The starting design is an 88-residue helical minibinder, modelled against acireductone dioxygenase, an enzyme of methionine salvage.

Target sequence: MKAYMYDNQPGDQRLPHDSGRAISTEALGKLGVLYFHFANIADVDRLAADRGYKNRDEITVSPEKMGGMYEDKVKMFFNEHLHEDEEIRYIKGGQGFFDVRSKDDNWVRVRLEKDDLLILPAGIYHRFTTDEANVPVPRIVRTCHEALQGRAQMDAIE

Starting design: GKELREKILKLFDEIDDALRREGYEFYEKLKRRASKNDLRAFLYFRSLVYSGEKSIEEVFSMFSEDQFEKIYRKFKRLKKIVEKLLSQ

Here is the predicted structure of the unmutated complex.
Amino acid sequence: MKAYMYDNQPGDQRLPHDSGRAISTEALGKLGVLYFHFANIADVDRLAADRGYKNRDEITVSPEKMGGMYEDKVKMFFNEHLHEDEEIRYIKGGQGFFDVRSKDDNWVRVRLEKDDLLILPAGIYHRFTTDEANVPVPRIVRTCHEALQGRAQMDAIE
Amino acid sequence: GKELREKILKLFDEIDDALRREGYEFYEKLKRRASKNDLRAFLYFRSLVYSGEKSIEEVFSMFSEDQFEKIYRKFKRLKKIVEKLLSQ
């Protein structure tokens, strides 16, 4: 795992965008972001159980799994996301970037590889992209409860 | 109408800017004070705007004028709580 301040330069989202300002795991912790390295998926499952996670999903970011929609989906992952509750992201293979907002509208870029795990706190703004190698990224997503869907989302407006 | 949509977008942007800049602890304070439905309406609207699948015009076409009025009132309530928290 390597983390640094995003350079805010134009260019392809898959570029490193490394400002040269390194960010420690302690500094990530001050943003509410926790890091773990687990070679064994059983440790990921134990962490999730200990924290009360109810749902598990596996998503492979690859042309083979996503077909013709692959590049569109990668662009969609790079839109800024915000979730009601905390979420686990565990990387089973490949590598990619998770960007998280620091205070004052800055981005921290976190490069994750196989066996890297992040816990993203509730309310942190984040996005994902593959890197320049653009390799498949099988990942596990854990959530505390199912996301709002369809009519439940419309009912919130009522 | 058009004026109501502009008011909704202004409130949305102001709430979004505050949440993005202040970080997760501020979000937790907002979550504890805000009504659940008001917060979820904001999060849902935000997900539509940032899905990458719809223009803002397409997002607004999903809602009736009555729903715009409800969205507006929800965002107004959220914004008042956000302003109070920022003043602390």
């Amino acid at each position: 795992m390597k983390a640094y301040m995003y350079d805010n330069q134009p260019g392809d989202q898959r570029l490193p965008h490394d400002s040269g300002r390194a960010i420690s795991t302690e500094a990530l912790g001050k943003l509410g972001v926790l890091y773990f390295h687990f070679a064994n998926i059983a440790d990921v499952d134990r962490l999730a159980a200990d924290r009360g996670y109810k749902n598990r999903d596996e998503i492979t970011v690859s042309p083979e799994k996503m077909g013709g929609m692959y590049e569109d989906k990668v662009k969609m992952f790079f839109n800024e996301h915000l979730h009601e509750d905390e979420e686990i992201r565990y990387i089973k293979g490949g590598q990619g970037f998770f960007d998280v907002r620091s205070k004052d509208d800055n981005w921290v870029r976190v490069r994750l590889e196989k066996d890297d795990l992040l816990i993203l706190p509730a309310g942190i703004y984040h996005r994902f992209t593959t890197d320049e190698a653009n390799v498949p990224v099988p990942r596990i997503v854990r959530t505390c409860h199912e996301a709002l869907q369809g009519r439940a989302q419309m009912d919130a407006i009522e | 109408g058009k004026e109501l949509r502009e008011k909704i977008l202004k409130l949305f942007d102001e709430i979004d800017d505050a949440l993005r800049r202040e970080g997760y602890e501020f979000y937790e304070k907002l979550k504890r004070r805000a009504s659940k439905n008001d917060l979820r309406a904001f999060l849902y609207f935000r997900s539509l705007v940032y899905s990458g699948e719809k223009s803002i015009e397409e997002v607004f076409s999903m809602f009736s004028e009555d729903q715009f009025e409800k969205i507006y009132r929800k965002f107004k309530r959220l914004k008042k709580i956000v302003e109070k928290l920022l003043s602390q």

Every structure and binding change described here is a computational prediction, not an experimental observation.

The binder lies across several target loops and the helix near the target's C-terminus. Its first helix brings Asp16, Leu19 and Arg20 around target Tyr125. From its second and third helices, Tyr27, Lys31, Arg40 and Leu43 meet the acidic loop that carries target Glu84 and Asp85. Farther along, binder Tyr44, Phe63, Ile71 and Lys74 gather around target Ile157. This is the first working design, the best so far, on which a variant is built and against which it is judged.

The first swap is Arg46Tyr, in the third helix, where the arginine hydrogen-bonds to the backbone of target Glu80 and rests against target Leu82 and Tyr125. The variant is predicted to diminish binding. It cannot be placed reliably on the target, so the tyrosine's contacts are unknown. A rigid ring may fit poorly in a space that a flexible chain can thread through.

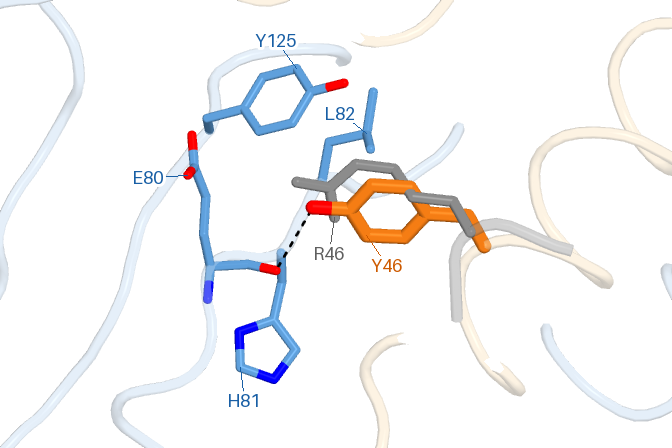
Arg46Tyr is shown with the old side chain in gray, the new one in orange, and target Glu80, His81, Leu82 and Tyr125 in blue. In every panel, a dashed line is a polar contact in that particular model; the discussion ignores those that don't recur across predictions.

On the same helix, Arg40Trp replaces an arginine that forms a salt bridge with target Glu84 and touches target Leu148. This swap is predicted to destabilize the complex, and no trustworthy arrangement emerges. Tryptophan offers plenty of surface but no positive charge, so losing the pairing with the glutamate is a plausible part of the cost.

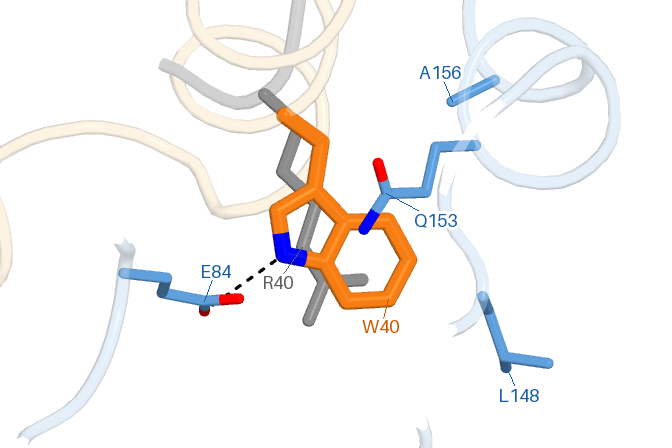
Arg40Trp is shown beside target Glu84, Leu148, Gln153 and Ala156.

Asp16Leu changes a first-helix residue that lies against target Tyr125 and hydrogen-bonds to it, partly through backbone atoms. Binding is predicted to diminish sharply, with the binder's position left uncertain. Leucine branches much as aspartate does, but its side chain cannot accept a hydrogen bond, which suggests that this site depends on polar chemistry.

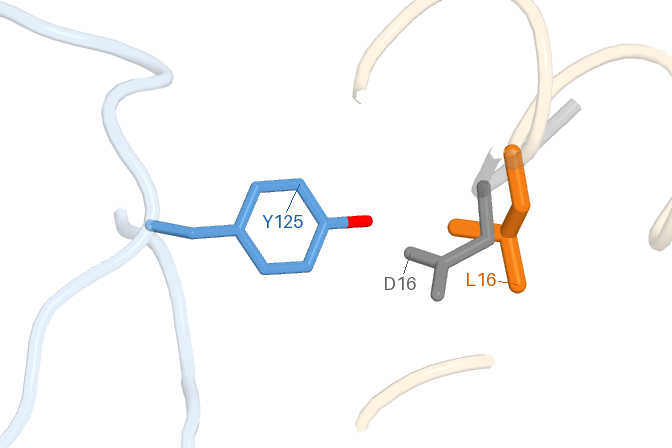
Asp16Leu is shown next to target Tyr125.

One turn along, binder Arg20 makes a salt bridge with target Asp105 and leans on target Tyr125 and Arg101, despite sharing the latter's charge. Trimming it with Arg20Ala is predicted to destabilize the complex. There is no dependable structure to inspect, but any relief from repulsion seems to be outweighed by the loss of packing and charge pairing.

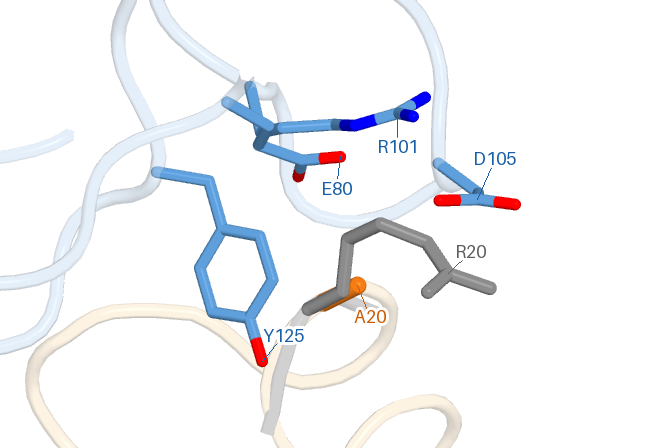
Arg20Ala appears among target Glu80, Arg101, Asp105 and Tyr125.

Asp16Leu/Tyr24Gln/Lys74Gly alters three separate patches. Binder Asp16 holds target Tyr125, binder Tyr24 touches target Leu31, Gly32 and Pro121, and binder Lys74 hydrogen-bonds to the backbone of target Ala156 while contacting Ile157. Together the swaps are predicted to diminish binding greatly, and the new contacts are unresolved. Asp16Leu alone already causes a large predicted loss, so little can be learned about its companions.

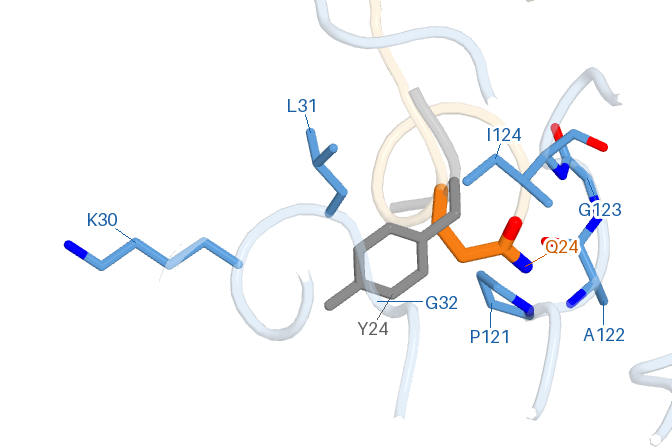
Tyr24Gln, overlaid on the earlier design's pose, is shown with target Lys30 to Gly32 and Pro121 to Ile124.

Tyr24Pro acts alone near the start of the second helix, removing the ring that touches target Leu31, Gly32 and Pro121. It is predicted to boost binding, and the variant becomes the working design. The proline keeps the contact with target Pro121 and trades the others for Ile124, while binder Asn37 now reaches target Ala156. Proline is often comfortable in a helix's first turn, and its compact nonpolar ring may let the binder settle more snugly against this loop.

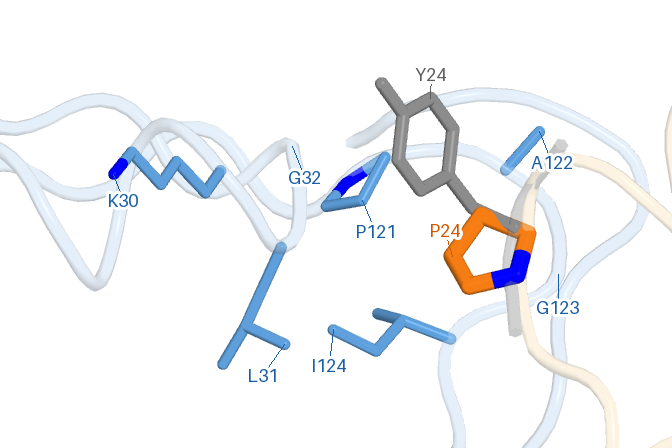
Tyr24Pro is shown with target Leu31, Gly32, Pro121, Ile124 and their neighbours.

In Asp16Tyr/Arg21His/Lys31Tyr, the outgoing aspartate bonds to target Tyr125, and the arginine only grazes target Lys103 to Asp105. The lysine hydrogen-bonds to the backbone of target Glu84 and pairs with Asp85. The combination is predicted to destabilize the complex severely, and it yields no reliable placement. Two polar anchors are exchanged for bulky rings at once, and either could be responsible; a contribution from the histidine cannot be excluded.

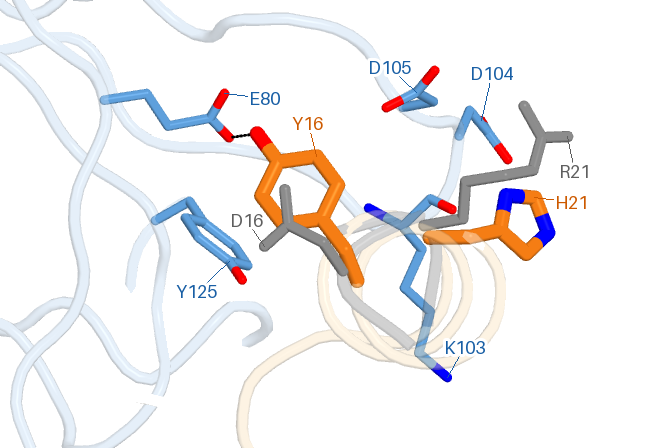
Arg21His and Asp16Tyr are shown with target Glu80, Lys103, Asp104, Asp105 and Tyr125.

Arg40Lys keeps the positive charge of a residue that both lies along target Glu84 and forms a salt bridge with it. The prediction is diminished binding. Lysine retains the salt bridge but not the packing, and binder Asn37 loses touch with target Ala156. Charge alone appears insufficient here, perhaps because arginine's broad, flat tip covers the glutamate in a way that a small amino group cannot.

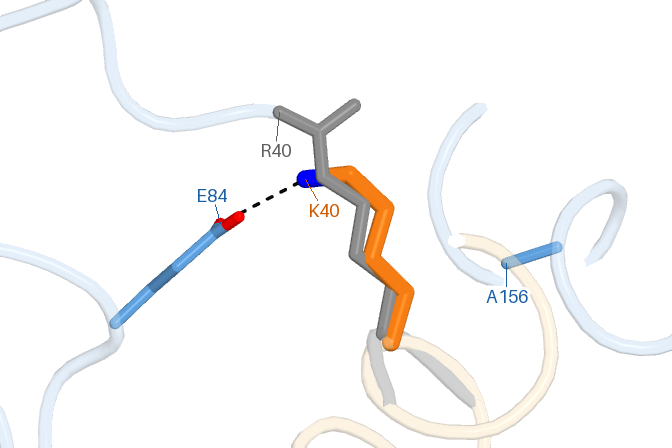
Arg40Lys is shown near target Glu84 and Ala156.

At the end of the third helix, Tyr50Leu replaces a residue linked to target Asn79 by a backbone hydrogen bond. Predicted binding is essentially unchanged, and the working design keeps its tyrosine. The same bond persists with leucine, suggesting that the aromatic ring adds little.

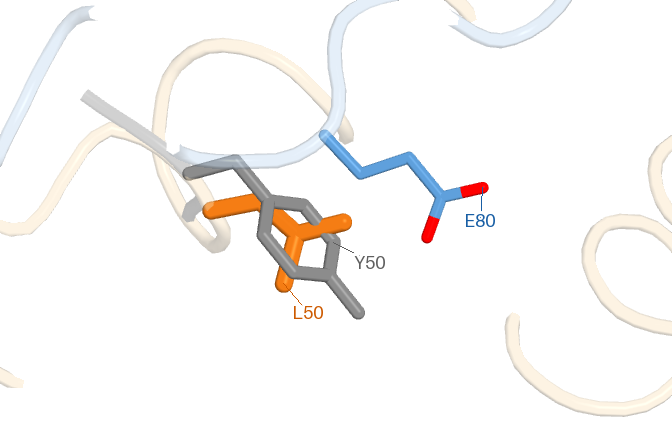
Tyr50Leu is shown beside target Glu80.

Arg40Glu/Tyr44Ser/Lys70Phe changes the partner of target Glu84, a tyrosine lying across target Gln153, Met154 and Ile157, and a fifth-helix lysine that just brushes target Ile157 and Glu158. This variant is predicted to destabilize the complex strongly. Binder Glu40 now sits near the like charge of target Glu84, and the serine makes only faint contact with target Leu148. The phenylalanine does settle against target Ile157 and Glu158, but binder Asn37 loses its contact, and Lys74 its hydrogen bond, with target Ala156. Charge reversal is a likely contributor, although the swaps are not tested separately.

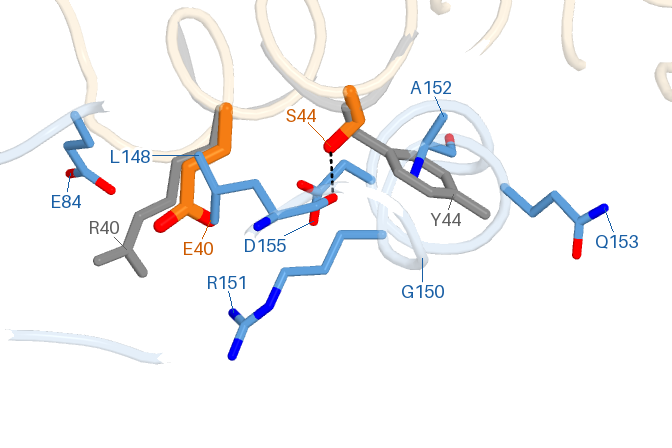
Tyr44Ser and Arg40Glu are shown with target residues including Glu84, Leu148 and Gln153.

Next comes Tyr27Asn/Glu28Ile/Ser51Met. Binder Tyr27 hydrogen-bonds to the backbone of target Glu84 and fits against that residue, Ala122 and Gly123. The other two are peripheral, with binder Glu28 skimming target Ala122 and binder Ser51 skimming target Met76 and Asn79. The set is predicted to diminish binding substantially, and its geometry is uncertain. Loss of the well-seated ring is a reasonable suspect, though it cannot be singled out.

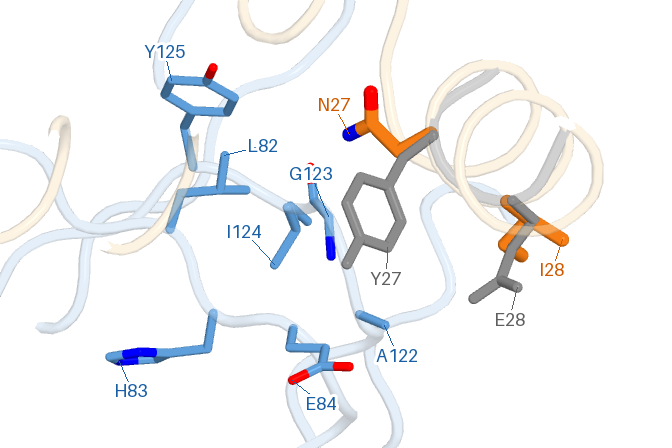
Tyr27Asn and Glu28Ile, overlaid on the earlier design's pose, are shown with target Leu82 to Glu84 and Ala122 to Tyr125.

Asp16Val/Tyr44Thr/Phe63Arg replaces the aspartate at target Tyr125, the tyrosine on target Gln153, Met154 and Ile157, and a loop phenylalanine that also touches Ile157. A large destabilization is predicted, without a credible bound arrangement. Valine, like leucine, lacks a hydrogen-bonding side chain, and the arginine would bring charge to a nonpolar contact. The share of each swap remains unknown.

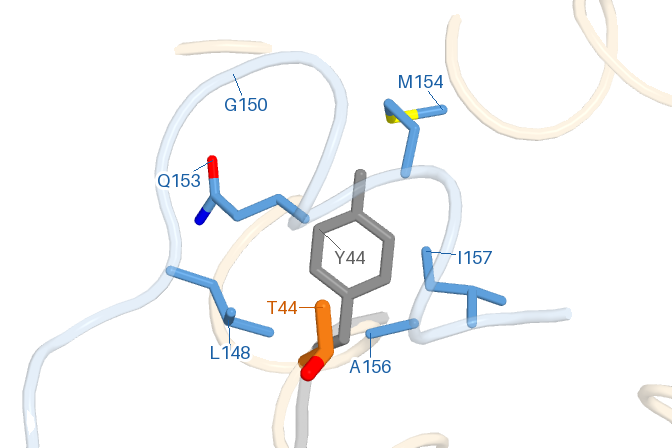
Tyr44Thr is shown with target residues including Gln153, Met154, Ala156 and Ile157.

Asp16Leu is now tried alone on the design carrying Pro24, where the aspartate still hydrogen-bonds to target Tyr125. Once more it is predicted to diminish binding sharply, and the binder finds no well-defined position. The same result in two backgrounds strengthens the inference that this aspartate is an anchor.

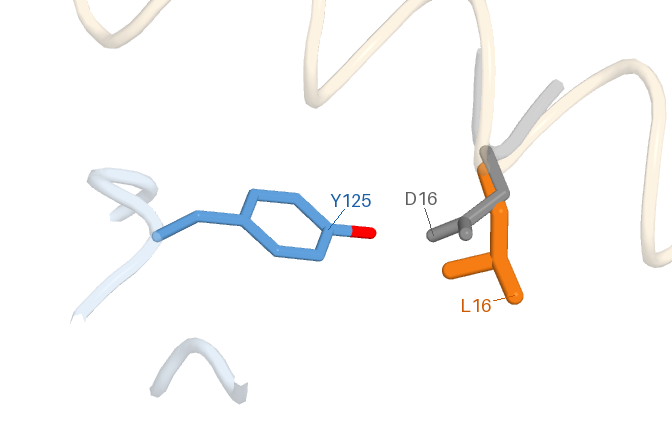
Asp16Leu is shown with target Tyr125.

Arg46Leu returns to the arginine that bonds to the backbone of target Glu80 and touches Leu82 and Tyr125. It is predicted to leave binding about level and is not carried forward. Leucine keeps both packing contacts without the hydrogen bond, and binder Tyr50 gains contact with target Glu80. Meanwhile, binder Asp16 loses its backbone hydrogen bond and packing with target Tyr125, and binder Arg20 no longer rests on target Arg101. Set beside the tyrosine result, this suggests that position 46 needs an aliphatic chain that fits more than it needs a charge.

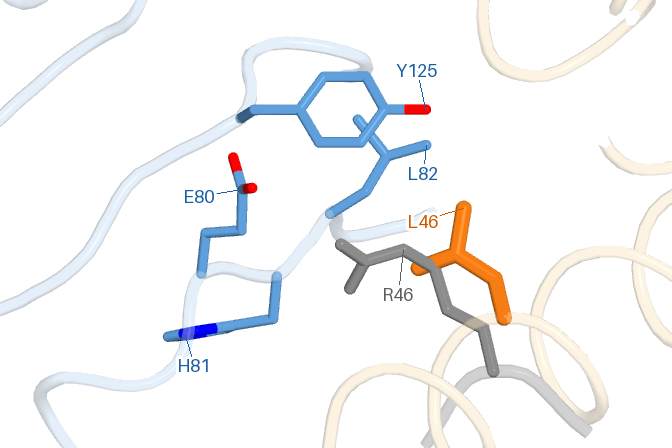
Arg46Leu is shown among target Glu80, His81, Leu82 and Tyr125.

Arg20Lys shortens a residue that, in the current working design, forms a salt bridge with target Glu80 and lies against it, Arg101 and Tyr125. The swap is predicted to destabilize the complex. Lysine preserves the salt bridge and touches target Asp105 and Tyr125, but it stays near the positive charge of Arg101 without packing against it. Binder Asn37 also leaves target Ala156. Since alanine fares poorly too, arginine's reach and shape probably matter here.

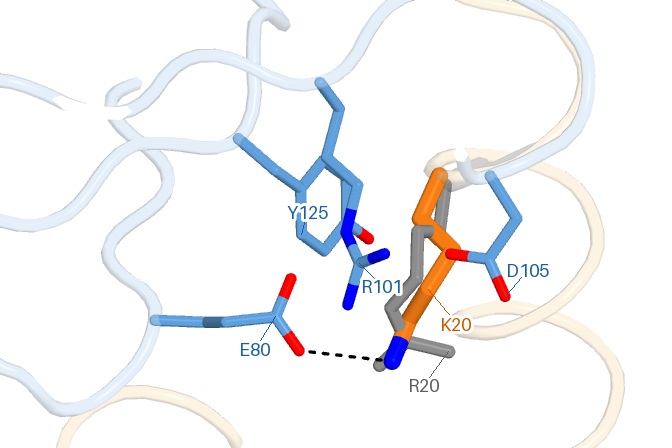
Arg20Lys is shown with target Glu80, Arg101, Asp105 and Tyr125.

With Arg40Met, a long neutral chain takes the place of the arginine paired with target Glu84. Binding is predicted to diminish. Methionine lies against target Glu84 and Leu148 but cannot form the salt bridge. This complements the lysine variant: one keeps the charge, the other keeps the packing, and neither matches arginine, which apparently serves by supplying both.

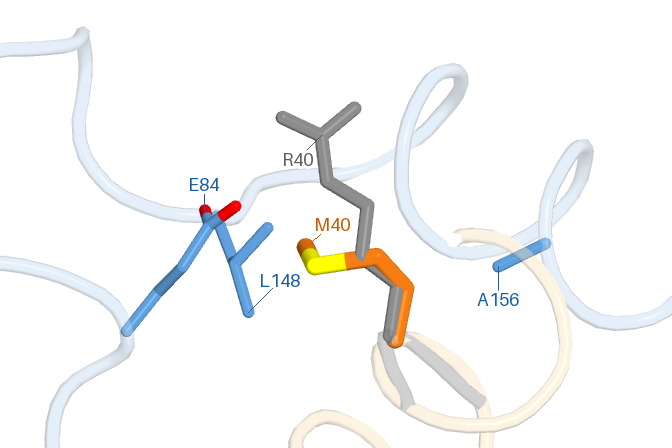
Arg40Met is shown near target Glu84, Leu148 and Ala156.

Tyr27Phe removes just the hydroxyl from the second-helix residue that hydrogen-bonds to the backbone of target Glu84 and contacts Ala122 and Gly123. It is predicted to stabilize the complex and joins Pro24 in the working design. The hydrogen bond disappears, but the ring keeps its other contacts and adds target Leu82. A hydrogen bond at an interface must repay the cost of taking its partners out of water, and here a fully nonpolar ring may simply fit better.

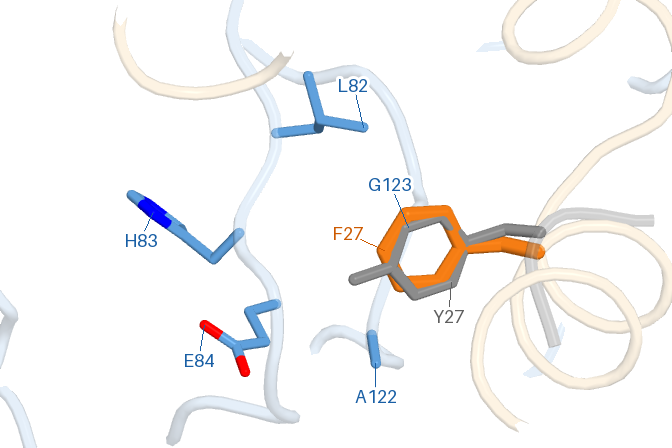
Tyr27Phe is shown with target Leu82, His83, Glu84, Ala122 and Gly123.

Arg21Lys/Tyr44Gly/Ser47Glu changes an arginine that now forms a salt bridge with target Asp105, the tyrosine covering target Gln153, Met154 and Ile157, and a third-helix serine with no consistent target contact. The variant is predicted to boost binding, and all three swaps are kept. The lysine touches target Asp105 without a salt bridge, the glycine only grazes target Gln153 and Ile157, and the glutamate scarcely reaches Gln153. The gains appear nearby, as binder Ala41, Leu43 and Leu48 meet target Ala156, Gln153 and Met154, respectively. Removing the bulky ring may let the two helices approach more closely, but no swap in this set can be credited on its own.

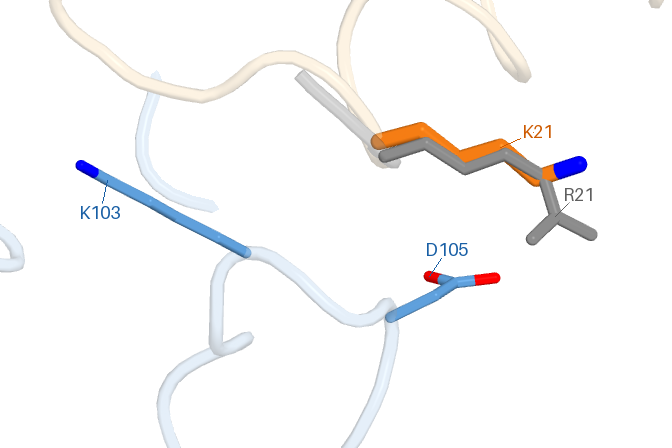
Arg21Lys is shown beside target Lys103 and Asp105.

The best design overall carries Arg21Lys/Tyr24Pro/Tyr27Phe/Tyr44Gly/Ser47Glu. It is predicted to bind far better than the starting design, and its interface is modelled with confidence.

Final design: GKELREKILKLFDEIDDALRKEGPEFFEKLKRRASKNDLRAFLGFRELVYSGEKSIEEVFSMFSEDQFEKIYRKFKRLKKIVEKLLSQ

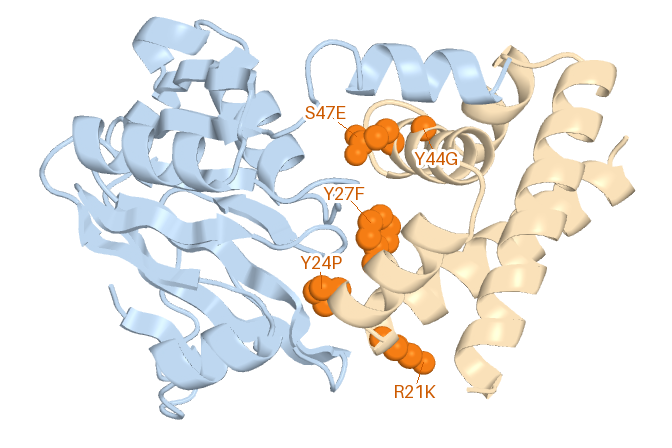
The whole final complex is shown with the target in pale blue, the binder in pale orange, and the side chains that differ from the start as orange spheres.

Against this target, the predictions favor a binder that keeps its polar anchors: aspartate at 16 to hydrogen-bond with target Tyr125, arginine at 20 to lie along that tyrosine and reach a nearby acid, and arginine at 40 to both cover and pair with target Glu84. Binder Lys31 also keeps its salt bridge with target Asp85, though it is never tested alone.

Around these anchors, they favor close nonpolar fits, with proline at 24 against target Pro121 and Ile124, and phenylalanine at 27 between the target loops bearing Leu82 and Ala122. Glycine at 44, in company with Lys21 and Glu47, goes with broader contact between the binder's third helix and the target helix. Position 46 accepts arginine or leucine, and position 50 tyrosine or leucine. The predictions argue against a nonpolar residue at 16, tyrosine at 46, and replacing the arginine at 20 or 40, even with lysine.